Researcher: The target is a DNA methylase from Longimonas: MTRFPYDRNLRPLARALRKNMTKSERRLWTHLRRKQRGYTFNQQFIIGRYIVDFYARQLRLAIEVDGVTHDYEQGDGSDAERQRALEALGITMLRFSSTRIFKDLEQVLYEIDACIDGCERKRRSQ

The starting nanobody, numbered sequentially along its chain, is: QVQLVESGGGLVQPGGSLRLSCAASRSRIKIRIMGWYRQAPGKERESVASHTGDGFTEYADSVKGRFTISRDNAKNTVYLQMNSLKPEDTAVYYCTTIGRSGSPLSWGQGTQVTVSS

Co-folded model of the target and the binder:
Amino acid sequence: MTRFPYDRNLRPLARALRKNMTKSERRLWTHLRRKQRGYTFNQQFIIGRYIVDFYARQLRLAIEVDGVTHDYEQGDGSDAERQRALEALGITMLRFSSTRIFKDLEQVLYEIDACIDGCERKRRSQ
Amino acid sequence: QVQLVESGGGLVQPGGSLRLSCAASRSRIKIRIMGWYRQAPGKERESVASHTGDGFTEYADSVKGRFTISRDNAKNTVYLQMNSLKPEDTAVYYCTTIGRSGSPLSWGQGTQVTVSS
């Protein structure tokens, strides 16, 4: 799968994020790594001018873990712009709160697996 | 959007020190990573140092042991202490930020550091 263009200035920052993942990111990663769900996920992957938490290139599937509510607010609607930009590239976006990662992990994994199945059907029909 | 204000640049002799600071002006937004890049004339912009809110730091090999990044999370301000400066450190230094998941990379306007013999 050809990689989307991306801002190379983000490389050092993505590396720093991989070396210091949050507790919720690390918890989810232990269930994504080593092709446990049938596909390779990359951590802190750069697409365009954005860094996504986990990304499966074969599926064009991004999975993100969000912190407390005010950490998501950047003003002026930047979250919506980011979401729209990534979806316009054909990327499927899943977002889970850190609370769900700690308190509802089995359901989170079920939703991830269901999303993976949907991504597989979509790609086979192409 | 985050506004970044750098300060502390200037002219210094080799072996001297400077301390850069950069304040992010959107106080309700928690910035996950703040850092410093630099760009010398005719060269590509390069990472110098970065700091997560959790205290993890990363440095370019060329500045390890000489530069120290620190951060005041309450003020969303990052500092770069630059010691043992060399002519090769001459560049425009840019503060950068990345917020959690909804934020693109943000840049300040830069501050000039000149290390002249």

Modeller: All structures and binding effects here are predictions, not measurements, and may be mistaken.

Researcher: What does R32L, in the binder's CDR1, do?

Modeller: Predicted affinity is far lower. Binder R32 lies against target L17 and forms a salt bridge with E25, whereas the leucine variant cannot be placed reliably. The likely cost is losing arginine's charge and reach. The starting design remains the template, the best design so far and the basis for the next mutation.

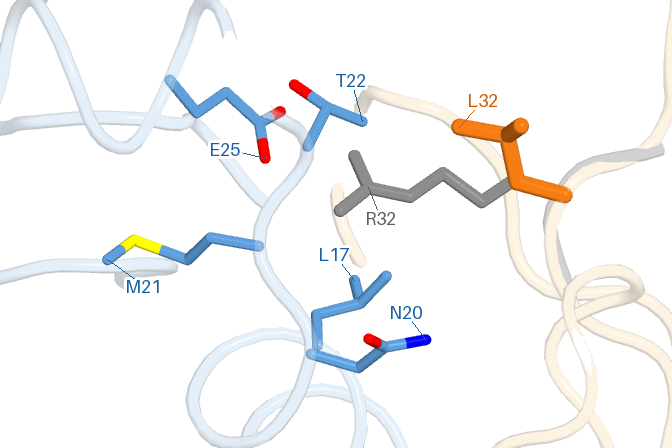
R32L is overlaid on the earlier pose, with the old side chain gray, the new one orange and target residues, including L17 and E25, blue. Only one of the repeated predictions is pictured each time, with dashes for its possible hydrogen bonds; the text counts only contacts that most of the models share.

Researcher: And R100F, in CDR3?

Modeller: It outperforms the template in silico and is carried forward. The arginine only grazes target V65, and the phenylalanine finds no consistent partner at this step, so the contacts don't explain the gain.

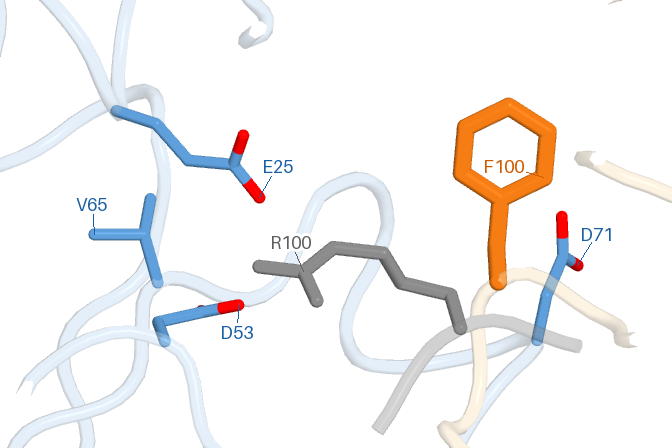
R100F is shown with target E25, D53, V65 and D71.

Researcher: What about R32L/E58P, spanning CDR1 and CDR2?

Modeller: The pair underperforms heavily in silico and is dropped. In the template, binder R32 meets target L17 and E25, while binder E58 rests on target A16 and K19, pairing with the lysine's charge. The variant removes both charged side chains and has no dependable pose. Since R32L alone is already very costly, the effect of proline stays unknown.

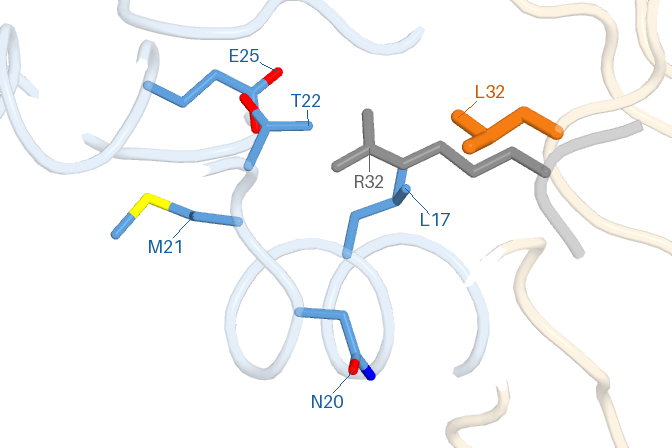
R32L appears with target L17, N20, M21, T22 and E25.

Researcher: How does T52L in CDR2 fare?

Modeller: Predicted affinity is higher, so L52 joins the template. Threonine hydrogen-bonds to target N20, while leucine packs against both A16 and N20. Covering more of the target helix with a nonpolar side chain seems to outweigh the lost bond.

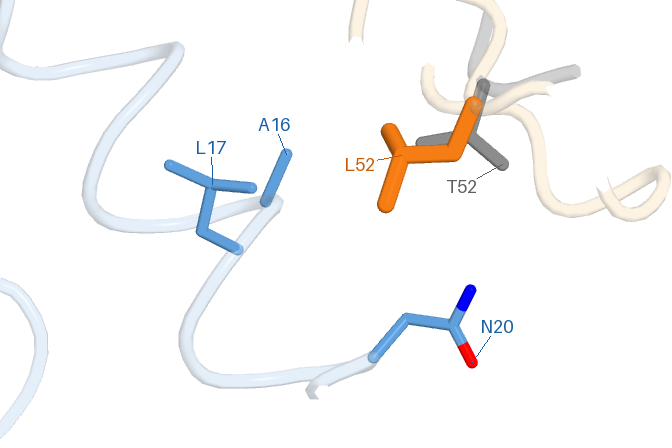
T52L is shown beside target A16, L17 and N20.

Researcher: What happens with L105R in CDR3?

Modeller: It falls far below the template in predicted affinity, and L105 stays. That leucine sits against target N9, L10 and L13, and with arginine the binding pose becomes uncertain. A charge is probably unwelcome against these helical leucines.

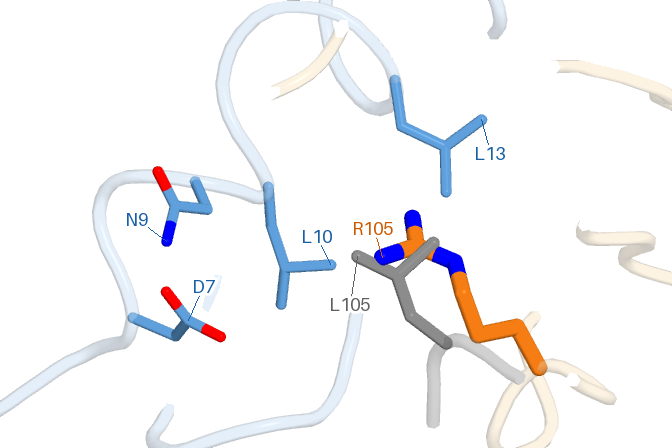
L105R is drawn with target D7, N9, L10 and L13.

Researcher: And D54G in CDR2?

Modeller: It underperforms by a wide margin in silico and is discarded. Aspartate hydrogen-bonds to target N20, but glycine makes no lasting contact, and binder F56 also loses its packing against target K19. The aspartate may therefore both grip the target and help shape the loop.

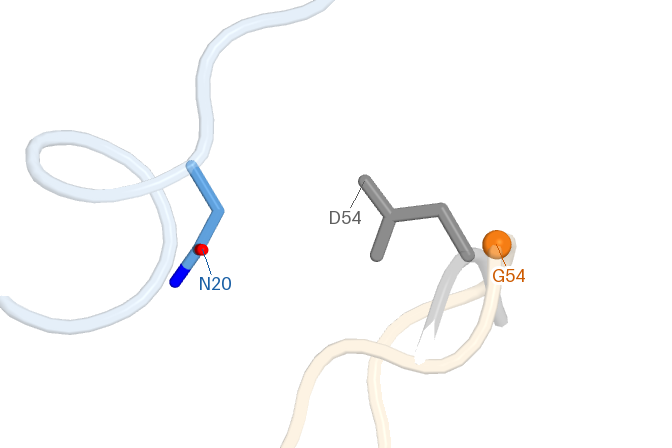
D54G appears beside target N20.

Researcher: What does I33M do in CDR1?

Modeller: Predicted affinity is much lower, so I33 is retained. Isoleucine nestles against target L13 and L17, while the methionine variant has no trustworthy placement. Both are hydrophobic, which suggests that the compact, branched shape matters here.

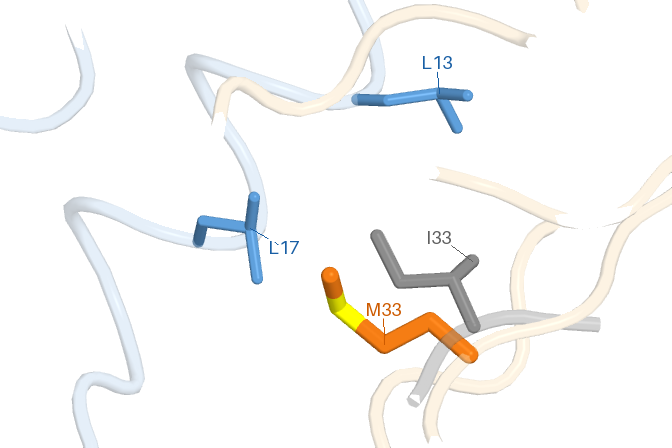
I33M is overlaid on the earlier pose with target L13 and L17.

Researcher: How about I98L/G102K, both in CDR3?

Modeller: Together they outperform the template in silico, and both are kept. Binder position 98 merely shifts from brushing target L10 and I51 to brushing L17 and I51. Binder G102 only skims target Y50, I51 and R82, but lysine forms salt bridges with E25 and D53, hydrogen-bonds to Q44 and lies along I51, while its backbone bonds to R82. A long, positive side chain plausibly suits this acidic patch, though neither mutation is tested alone.

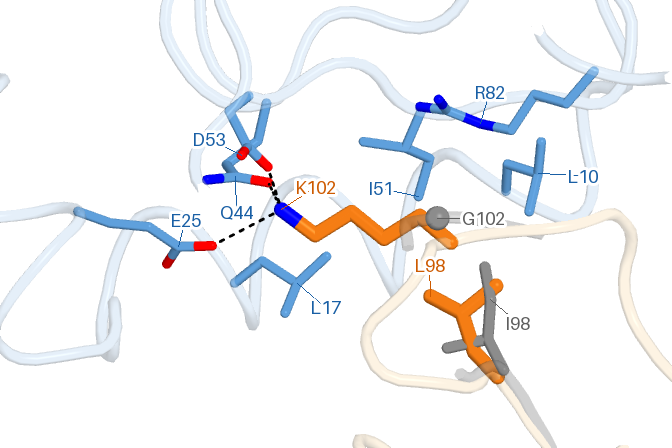
I98L/G102K is shown with target L10, L17, E25, Q44, I51, D53 and R82.

Researcher: What comes of L105F in CDR3?

Modeller: Lower predicted affinity, so the template is unchanged. Phenylalanine keeps leucine's contacts with target L10 and L13 but loses N9. Taken with L105R, this suggests a site that suits a nonpolar side chain of leucine's size and shape.

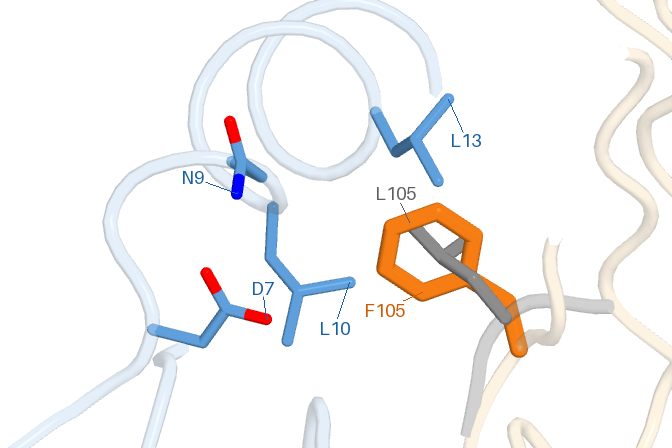
L105F appears with target D7, N9, L10 and L13.

Researcher: And F56V in CDR2?

Modeller: This step underperforms in silico, and F56 stays. The ring spans target A16, K19 and N20, whereas valine reaches only N20. Binder D54 also loses its bond to target N20, and binder E58 its packing on target K19, although binder L98 gains contact with target L13. A looser fit across CDR2 may be responsible.

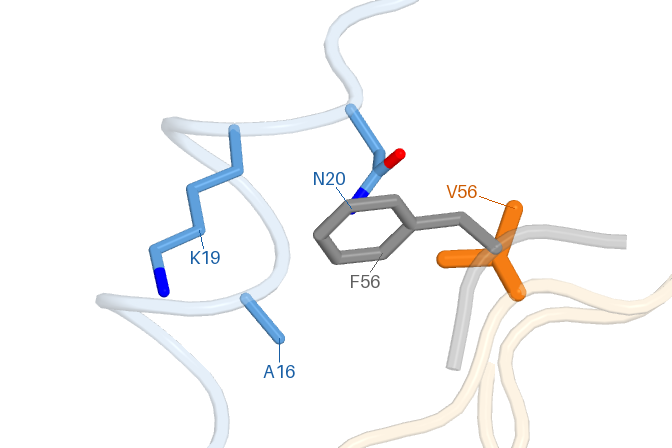
F56V is drawn with target A16, K19 and N20.

Researcher: What is the effect of P104G in CDR3?

Modeller: Predicted affinity is higher, making this the new template. Proline rests on target R49 and Y50, while glycine forms a main-chain hydrogen bond with the backbone of R49. Binder K102 gains a similar bond with target I51, and binder S103 now bonds through its backbone to target R49 and leans on Y50. Binder E58 loses its packing on target K19. Removing proline frees a backbone NH and probably lets the loop align with the target strand.

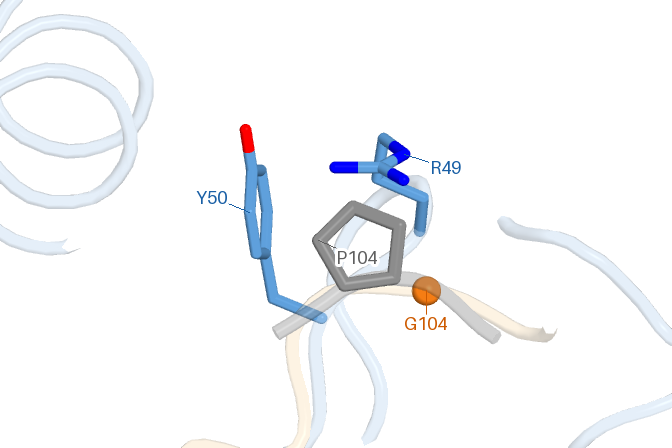
P104G is shown beside target R49 and Y50.

Researcher: How does R28L in CDR1 compare?

Modeller: It underperforms the template in silico and is set aside. Arginine only brushes target Y72, and leucine has no stable contact. Elsewhere, binder I29, R32 and S103 lose contacts with target E73, N20 and R82, respectively, while binder Q1, R32 and E58 gain contacts with target D76, E25 and K19. This reshuffling offers no clear cause.

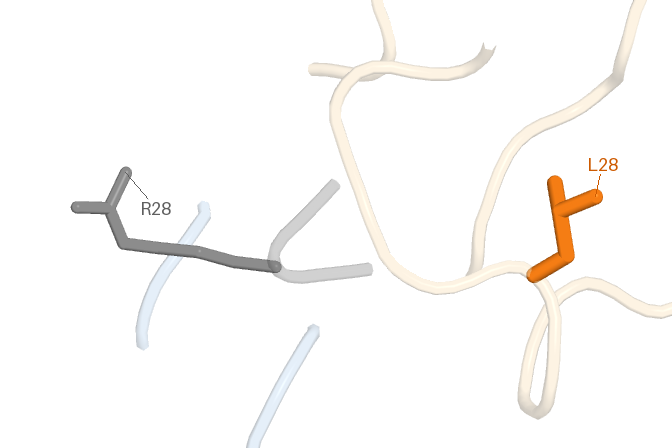
R28L is shown with the old binder overlaid on the new pose and no target residue near enough to draw.

Researcher: And K30R, in the same loop?

Modeller: Predicted affinity is about the same, so K30 remains. Lysine scarcely reaches target T69 and E73, whereas arginine packs against T69 and hydrogen-bonds to it. Binder I29, F100 and S101 also pick up target D71. Extra contacts evidently need not improve the prediction.

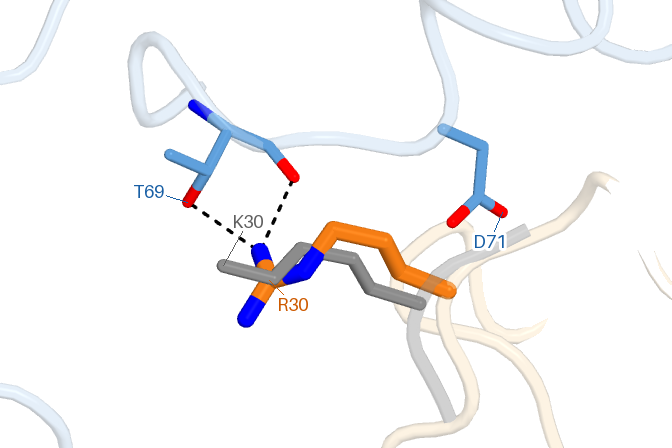
K30R appears with target T69 and D71.

Researcher: What about I29S/F56A, in CDR1 and CDR2?

Modeller: The pair roughly matches the template in silico and is not adopted. Binder position 29 moves from target E73 to Y72, and alanine at 56 keeps target N20 but gives up A16 and K19. Serine might offset a loss at 56, or alanine might be better tolerated than valine. Either way, the ring is not indispensable in this combination.

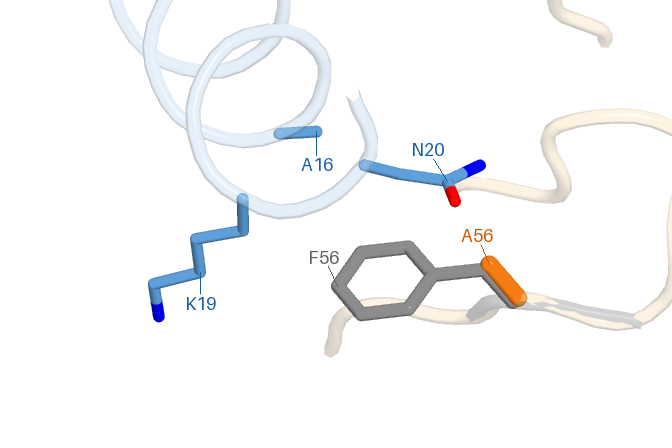
F56A is drawn with target A16, K19 and N20.

Researcher: What does L98E do in CDR3?

Modeller: Predicted affinity is far lower, and L98 is kept. Leucine packs against target L13, while the glutamate variant yields no reliable pose. Burying a carboxylate in this nonpolar region is probably costly.

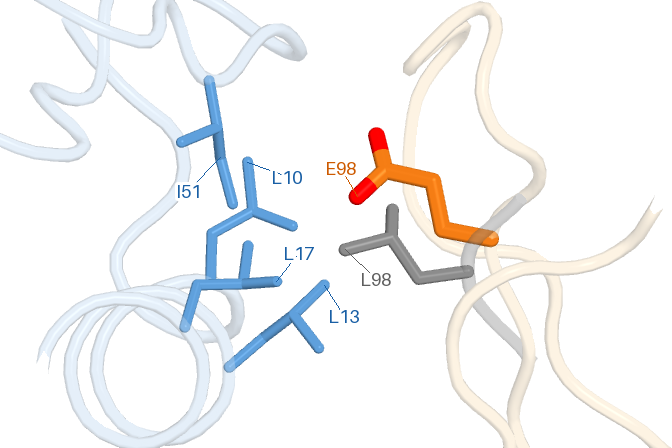
L98E is shown with target L10, L13, L17 and I51.

Researcher: Which design is best overall?

Modeller: The one carrying T52L/I98L/R100F/G102K/P104G, which far outperforms the start in silico and has a confidently predicted interface: QVQLVESGGGLVQPGGSLRLSCAASRSRIKIRIMGWYRQAPGKERESVASHLGDGFTEYADSVKGRFTISRDNAKNTVYLQMNSLKPEDTAVYYCTTLGFSKSGLSWGQGTQVTVSS

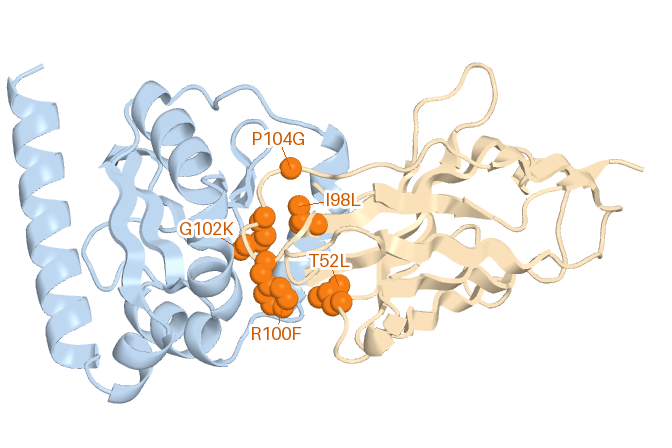
The final complex shows the target in pale blue and the binder in pale orange, with side chains that differ from the start as orange spheres.

Researcher: So what does this target want from a binder?

Modeller: The predictions favor branched, nonpolar side chains along the target helix bearing L10, L13, A16 and L17, supplied by binder I33, L52, L98 and L105. Framework residues Y37, S47 and W107 cover target N9 and P12.

Around target K19 and N20, they favor keeping binder D54 as a hydrogen-bond partner, alongside E58's salt bridge and F56's packing, though the evidence for those two is less clear. They also favor arginine at binder 32, which ends up touching target L17 and bonding to the backbone of N20.

In CDR3, the favored design has lysine at 102 reaching target E25 and D53, and glycine at 104 for backbone pairing with target R49. Phenylalanine is preferred to arginine at 100, where it finally rests on target T69.

The predictions argue most strongly against charges in the nonpolar patch, as in L98E and L105R, and against R32L, I33M and D54G. L105F, F56V and R28L carry smaller but clear predicted costs.